A minibinder against a Malassezia protein-tyrosine-phosphatase

The surface covered by the binder was built around a β-strand of the target, a protein-tyrosine-phosphatase from Malassezia. Beside the strand lay hydrophobic side chains from neighbouring helices, bordered by a proline-rich N-terminal loop and several acidic residues. The structures described here were modelled, so every effect on binding should be read as a prediction rather than a measurement.

Target sequence: MAGAPFPKAVVFDLDYTLWPYWVDTHIDPPLKRKNDALNQVVDRSGQKLSFFHDVPSILLQLKDEGVHIAAASRTCAPTVARQALRELMIDQGDTVSTRPPRQTGRVSERKNVVKAINLFDQLEIYPGSKISHFQNIARDSGVDYRDMIFFDDESRNGRSAVH

Starting minibinder, 78 residues: MKLTITIENIDGLLIVRFSSSSDENVETKEPKFDENGKLKDGEIVTQTVDFEDDDSDRLSKILNIAIKYRESMKKAEE

Predicted starting complex, target first:
């Protein structure tokens, strides 16, 4: 079970890895849920932020496999990033609650639904070199770097595009 | 649409970077291993995957490719 194709830890950057925004430049905080939407928050200006479509199921799958799930982000807006993780909701689908219809409850009152932040074992969200992020994740998780995979998007910060 | 996935080994940590592009001329590079069968430090392995759905399985594809390369790297250590 543990260790069959999955690493012991997976580390996600946030912006353009889990959602298609840079929260320190594109978002006008605060972020709030609107209506009964699970995978959607809205900023002060009405912009919508959602996880990429398959992110919720991947997080649930990693959790089921016992993988240490960490976030490592150099964002200059750590409060906004944490807010997005707190307000985005994920439907687990596997709960001990009865099958009450979702007719009247707020999203936060539905027992199959969890805050995305609760699926993360560790959050390293602060500016600076990612060396500190990696070191803190290895120390707190006890996972060797060779048993980790780190995911990052290349769409920002002066990377050379390969043509 | 193309999804470009780059895998870099930094002191044993696999860093997987990715980007979406409409550029269909992105080259694919084969992994290179050192004399001990480990992926060379600083080695960049690039793979390009076609998107058929805008973002419905984007992270799943990236994760699967990364896991396969990790398995290959670990077997080379044996």
């Amino acid at each position: 079970m543990a260790g069959a194709p999955f690493p012991k830890a997976v580390v996600f950057d946030l912006d353009y890895t889990l959602w298609p925004y840079w929260v320190d430049t594109h978002i006008d905080p605060p972020l709030k849920r609107k209506n009964d939407a699970l995978n959607q928050v809205v900023d002060r200006s009405g912009q919508k932020l959602s996880f990429f479509h398959d992110v919720p199921s991947i997080l649930l799958q990693l959790k089921d496999e016992g993988v240490h799930i960490a976030a490592a982000s150099r964002t200059c807006a750590p409060t906004v990033a944490r807010q997005a993780l707190r307000e985005l909701m994920i439907d687990q689908g596997d709960t001990v609650s009865t099958r009450p219809p979702r007719q009247t409850g707020r999203v936060s009152e539905r027992k199959n639904v969890v805050k995305a932040i609760n699926l993360f074992d560790q959050l390293e969200i602060y500016p600076g070199s990612k060396i500190s992020h990696f070191q803190n994740i290895a120390r707190d998780s006890g996972v060797d770097y060779r048993d980790m995979i780190f995911f990052d998007d290349e769409s920002r910060n002066g990377r050379s595009a390969v043509h | 649409m193309k999804l470009t996935i780059t895998i870099e080994n930094i002191d044993g940590l696999l860093i997987v970077r990715f980007s979406s592009s409409s550029d269909e001329n992105v080259e694919t590079k084969e992994p290179k291993f050192d004399e001990n069968g480990k992926l060379k430090d600083g080695e960049i392995v690039t793979q390009t995957v076609d998107f058929e759905d805008d973002d419905s399985d984007r992270l799943s594809k990236i994760l699967n490719i990364a896991i396969k390369y990790r398995e290959s790297m670990k077997k080379a250590e044996e």

In the starting model, the binder's second strand paired with the target's strand, with binder Leu14, Val16 and Phe18 forming backbone hydrogen bonds along target Phe150, Asp152 and Glu154. The binder's helix ran from target Phe52 and Asp54, across Phe151 and Ile149, to the N-terminal loop. Each step applied substitutions to the running best, which was initially this design.

1. Arg70Lys altered a residue late in the binder's helix, where arginine lay against target Pro7 and Ile149 and formed a salt bridge with Asp147. The variant was predicted to bind more weakly and was set aside. Lysine touched the same target residues and hydrogen-bonded to the backbone of Arg146 and Met148, but the salt bridge was gone. Keeping the positive charge was apparently not enough to reproduce the fit of the broader guanidinium group.

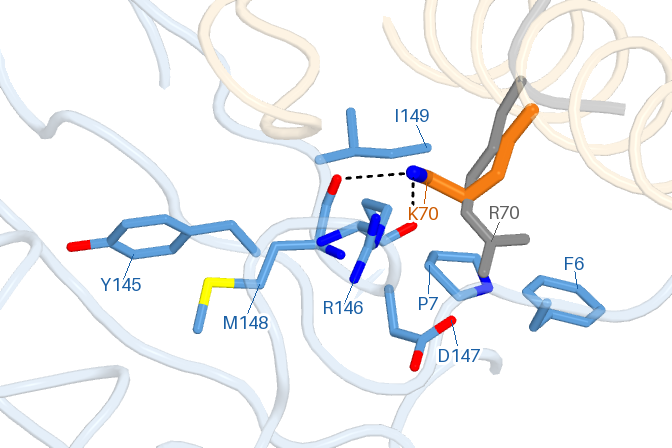
Arg70Lys near target Pro7, Asp147 and Ile149, with the old side chain in gray, the new one in orange and target residues in blue. Dashes in these pictures mark polar contacts in a single prediction; some don't hold up in repeat predictions, and the text doesn't count them.

2. Arg70Phe replaced the same arginine, next to target Pro7, Asp147 and Ile149, with an uncharged ring. Tighter binding was predicted, and this design became the running best. Phenylalanine retained those neighbours and also reached target Pro5 and Phe6, while binder Lys74 gained contacts with target Pro5 and the backbone of Arg146. The ring probably covered this largely nonpolar patch well enough to outweigh the lost salt bridge.

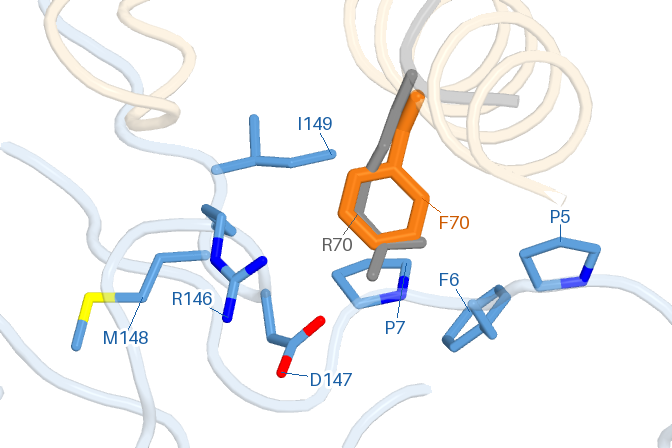
Arg70Phe with target Pro5, Phe6, Pro7, Asp147 and Ile149.

3. Arg17Gln + Glu24Leu + Ala66Gln involved a strand, a loop and the helix of the binder. Arg17 had rested against target Glu154 and Ala66 against target Ile149 and Phe151, whereas Glu24 had no lasting contact. The combination was predicted to bind far more weakly and was discarded. It could not be placed reliably on the target, so its contacts were unknown. Glutamine may have been too large and polar for the hydrophobic space occupied by Ala66, but no substitution was tested alone.

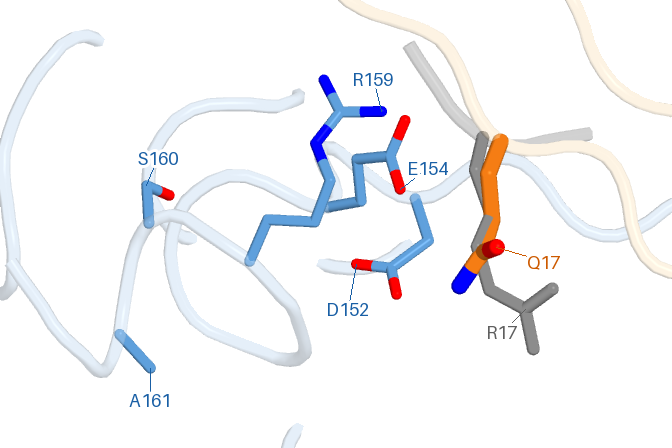
Arg17Gln with target Asp152, Glu154, Arg159, Ser160 and Ala161.

4. Leu63Tyr enlarged a mid-helix residue that touched target Phe151. Predicted binding was essentially unchanged, and the running best kept leucine. Tyrosine met target Ile58 and Leu62 as well as Phe151, while binder Leu59 shifted from target Phe12 to Val55. There seemed to be room for an aromatic ring here, although its wider reach brought no evident benefit.

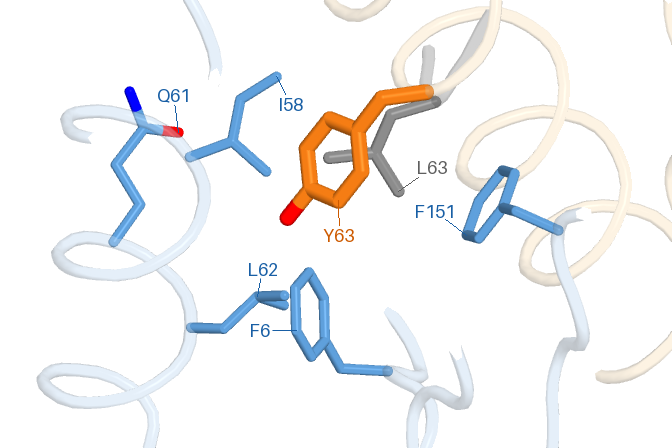
Leu63Tyr beside target Ile58, Leu62 and Phe151.

5. Val16Trp + Phe18Lys + Ser19Arg fell within the binder's pairing strand. Val16 and Phe18 had supplied backbone hydrogen bonds and leaned on target Phe151, with Phe18 also meeting target Thr17, Asp152 and Asp153. Ser19 had only grazed target residues 153 to 155. The prediction was for much weaker binding, and the variant was dropped. No dependable bound arrangement emerged. A bulky tryptophan or a partly buried lysine could have disrupted strand pairing, though the individual effects could not be separated.

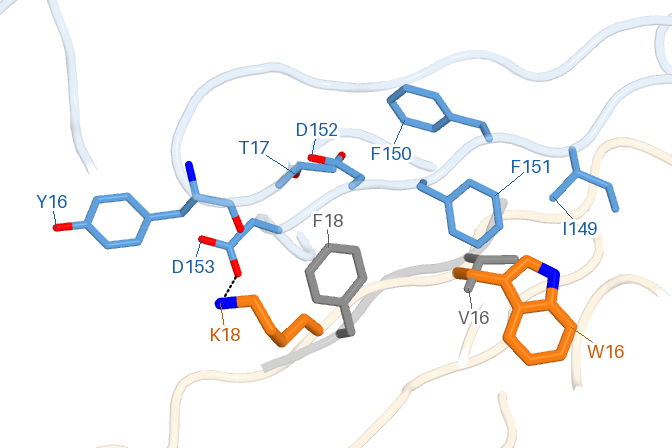
Val16Trp + Phe18Lys with target Thr17, Phe150, Phe151, Asp152 and Asp153.

6. Glu71Ile removed a charge near the end of the helix, where glutamate brushed target Ala4 and Pro5. This design was predicted to bind about as tightly as the running best and was not retained. Isoleucine settled against target Pro5, but a small hydrophobic contact at the rim presumably added little.

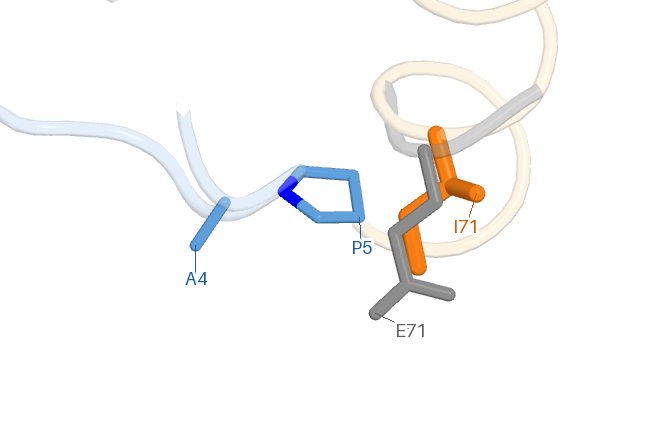
Glu71Ile next to target Ala4 and Pro5.

7. Ser56Pro + Leu59His + Glu71Tyr changed residues near both ends of the helix. Ser56 had touched target His53, and Glu71 had skimmed target Ala4 and Pro5. Leu59 had nestled against target Phe12 and Ile58, with its backbone hydrogen-bonded to Asp54. The variant was predicted to bind more weakly, so the running best stood. Pro56 kept its partner and Tyr71 lay against target Ala4 and Pro5, but His59 left the leucine's hydrophobic partners for target Phe52 and Asp54. Losing that nonpolar packing was a plausible cause, although it was not isolated.

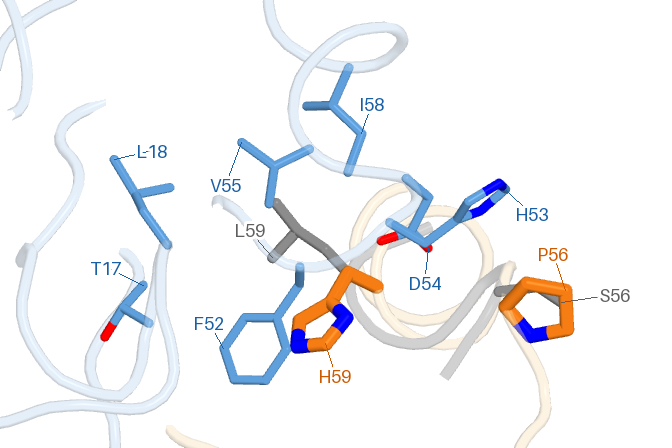
Ser56Pro + Leu59His with target Phe52, His53, Asp54, Val55 and Ile58.

8. Phe18Ile put a smaller, β-branched residue in the pairing strand. Phenylalanine had contacted target Thr17, Phe151, Asp152 and Asp153 and formed backbone hydrogen bonds with Asp152 and Glu154. The new design was predicted to bind more tightly and took over as the running best. In this model isoleucine kept only the contact with target Phe151, while binder Asp55 reached target Phe52 and binder Leu59 reached target Val55. The local contacts did not explain the gain. Isoleucine's preference for strands, or a better seating of the helix, may have contributed.

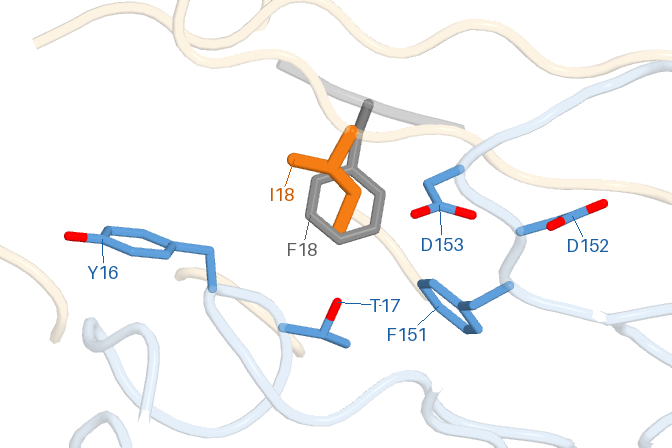
Phe18Ile with target Tyr16, Thr17, Phe151, Asp152 and Asp153.

9. Asp55His + Ile67Leu + Glu71Arg altered the helix and the loop before it. Asp55 had adjoined target Phe52, Ile67 had met target Phe6 and Pro7, and Glu71 had touched target Pro5. Binding was predicted to tighten, and all three substitutions were carried forward. His55 and Leu67 kept their predecessors' partners, whereas Arg71 stretched along target Ala4 and Pro5 and hydrogen-bonded to the Pro5 backbone. Arginine's long chain and hydrogen-bond donors may suit this loop, but the improvement could be assigned only to the set.

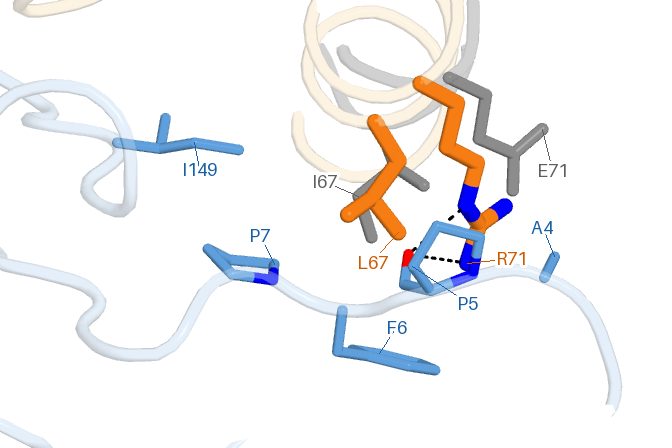
Ile67Leu + Glu71Arg beside target Ala4, Pro5, Phe6, Pro7 and Ile149.

10. Ile5Val + Ser22Glu + Asp57Thr concerned binder Ile5 and Ser22, which made no sustained contact, and Asp57, which lightly touched target Asp54. Weaker binding was predicted, and the set was rejected. The new residues were no more engaged than the old, so direct contacts offered no explanation. Binder Ile15 lost target Phe134 and binder Ser60 lost target Ile58, suggesting an indirect shift in fit.

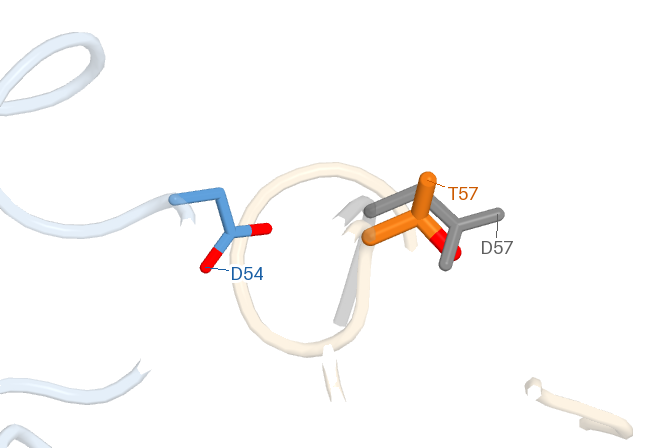
Asp57Thr near target Asp54.

11. Ile62Ala shortened a helix side chain that lay against target Phe151. The variant was predicted to bind more weakly, and isoleucine stayed. Alanine still touched the ring but probably covered less of it. Elsewhere, binder Leu59 moved from target Val55 to Phe151, and binder Asp57 came close to the like-charged target Asp54, which may have added to the cost.

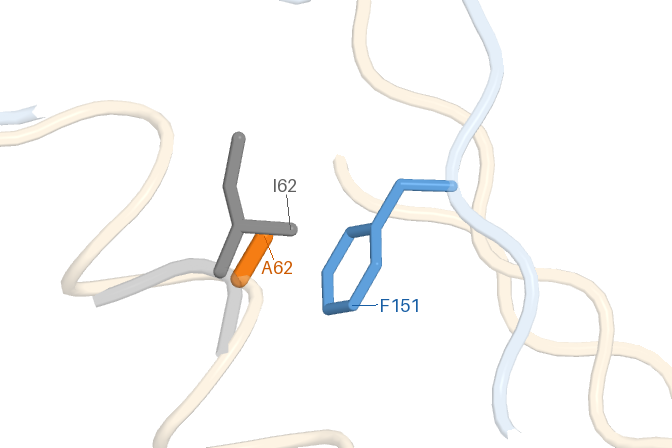
Ile62Ala beside target Phe151.

12. Thr28Val + Lys29Tyr + Asp53Pro replaced binder loop residues that had no persistent contact with the target. Predicted binding stayed about level, and none was adopted. The new residues also remained clear of the target, which probably accounted for the lack of effect.

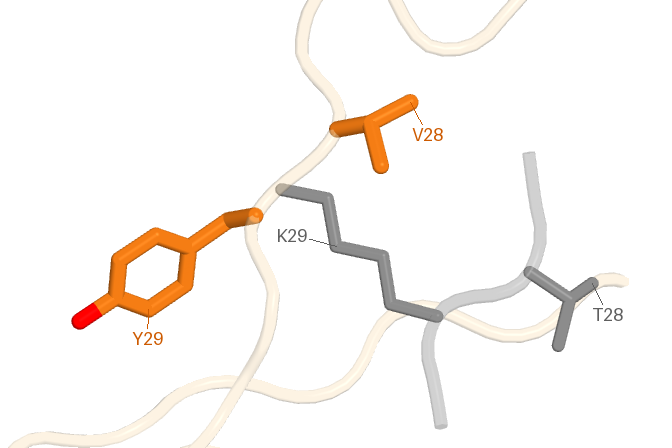
Thr28Val + Lys29Tyr, with the old binder laid onto the new pose and no target residue near enough to draw.

13. Thr48Ile changed a residue in the binder's third strand that did not engage the target. It made no appreciable difference to predicted binding, so threonine was kept. Isoleucine found no partner either, and the added hydrophobicity presumably lay too far from the interface to matter.

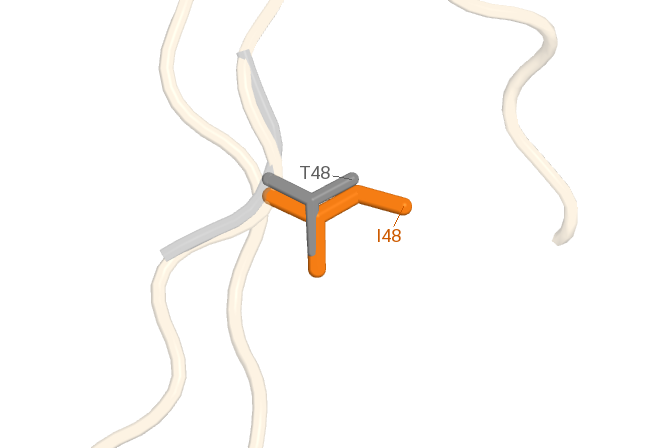
Thr48Ile, with no target residue close enough to be shown.

14. Leu14Phe enlarged a residue in the pairing strand whose contact had been through backbone hydrogen bonding with target Phe150. The design was predicted to bind more weakly and was not carried forward. Phenylalanine preserved the pairing and reached target Ile149, but binder Leu13 lost target Met148 and binder Ile15 lost target Phe134. The ring may have gained its contact at its neighbours' expense.

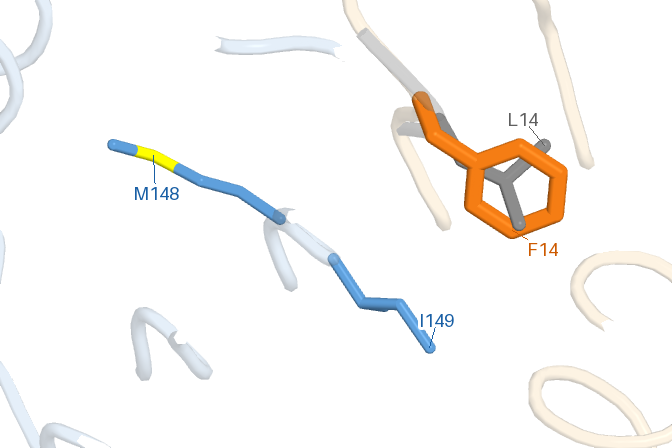
Leu14Phe with target Met148 and Ile149.

15. Leu13Tyr placed a phenol ring where leucine had sat among target Phe134, Tyr145 and Met148. The prediction was for much the same binding, leaving the running best in place. Tyrosine kept target Tyr145 but exchanged the other partners for Phe150. Together with small shifts elsewhere, this appeared to be an even trade.

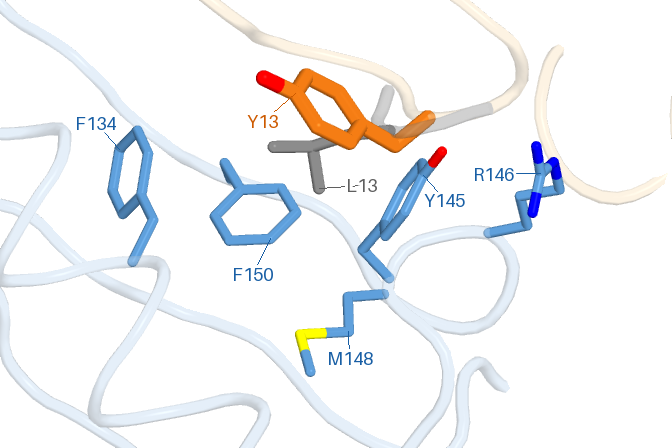
Leu13Tyr among target Phe134, Tyr145, Met148 and Phe150.

16. Leu14Ala trimmed the residue whose backbone paired with target Phe150. This variant was predicted to bind more weakly, and leucine was retained. The pairing survived, and the only contact lost was between binder Ser60 and target Ile58, so the contacts gave no clear explanation. Since both a larger and a smaller residue fared worse, leucine may have supported the binder's own structure around this strand.

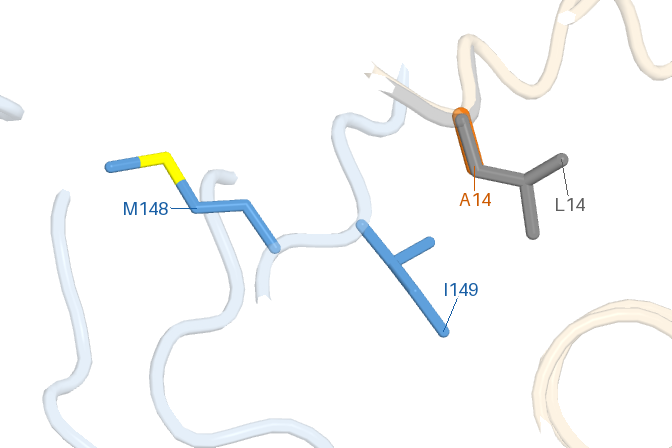
Leu14Ala with target Met148 and Ile149.

The best design overall emerged from step 9 and carried Phe18Ile + Asp55His + Ile67Leu + Arg70Phe + Glu71Arg. It was predicted to bind far more tightly than the starting design, and its interface was modelled with confidence. In that final model, binder Ile18 did form backbone hydrogen bonds with target Asp152 and Glu154.

Final sequence: MKLTITIENIDGLLIVRISSSSDENVETKEPKFDENGKLKDGEIVTQTVDFEDDHSDRLSKILNIALKYFRSMKKAEE

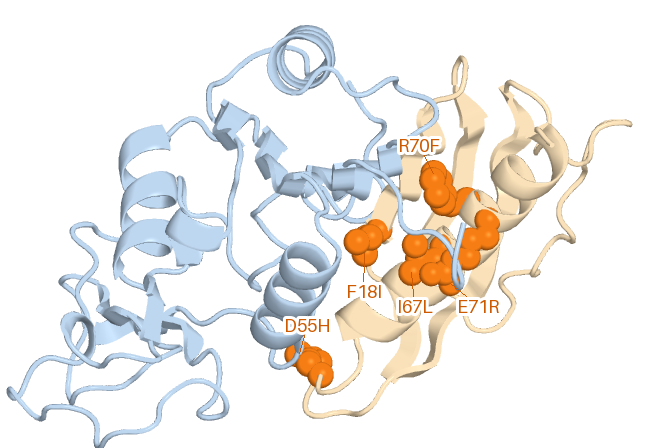
The whole final complex, with the target in pale blue, the binder in pale orange and side chains that differ from the start as orange spheres.

Taken together, the predictions favoured a binder that paired a strand with target Phe150 to Glu154 and laid a hydrophobic helix face alongside it. Binder positions 14, 16 and 18 carried the pairing, and the best design had aliphatic residues at each: leucine, valine and isoleucine. Binder Leu13 and Ile15 covered the patch around target Phe134. On the helix, Leu59, Ile62, Leu63 and the small Ala66 covered the surface around target Ile58, Ile149 and Phe151. At the target's N-terminal loop, the predictions preferred phenylalanine at binder position 70 to either arginine or lysine. They also favoured binder Leu67 and Arg71 there, although only as a set with the more distant His55.

The predictions argued against shrinking binder Ile62 or replacing Leu14 with either phenylalanine or alanine. With less certainty, because the substitutions came in groups, they also disfavoured bulky or charged replacements at positions 16, 18 and 19 and polar ones at 59 and 66. Tyrosine at 13 or 63 was tolerated without predicted gain, and substitutions away from the interface were at best neutral.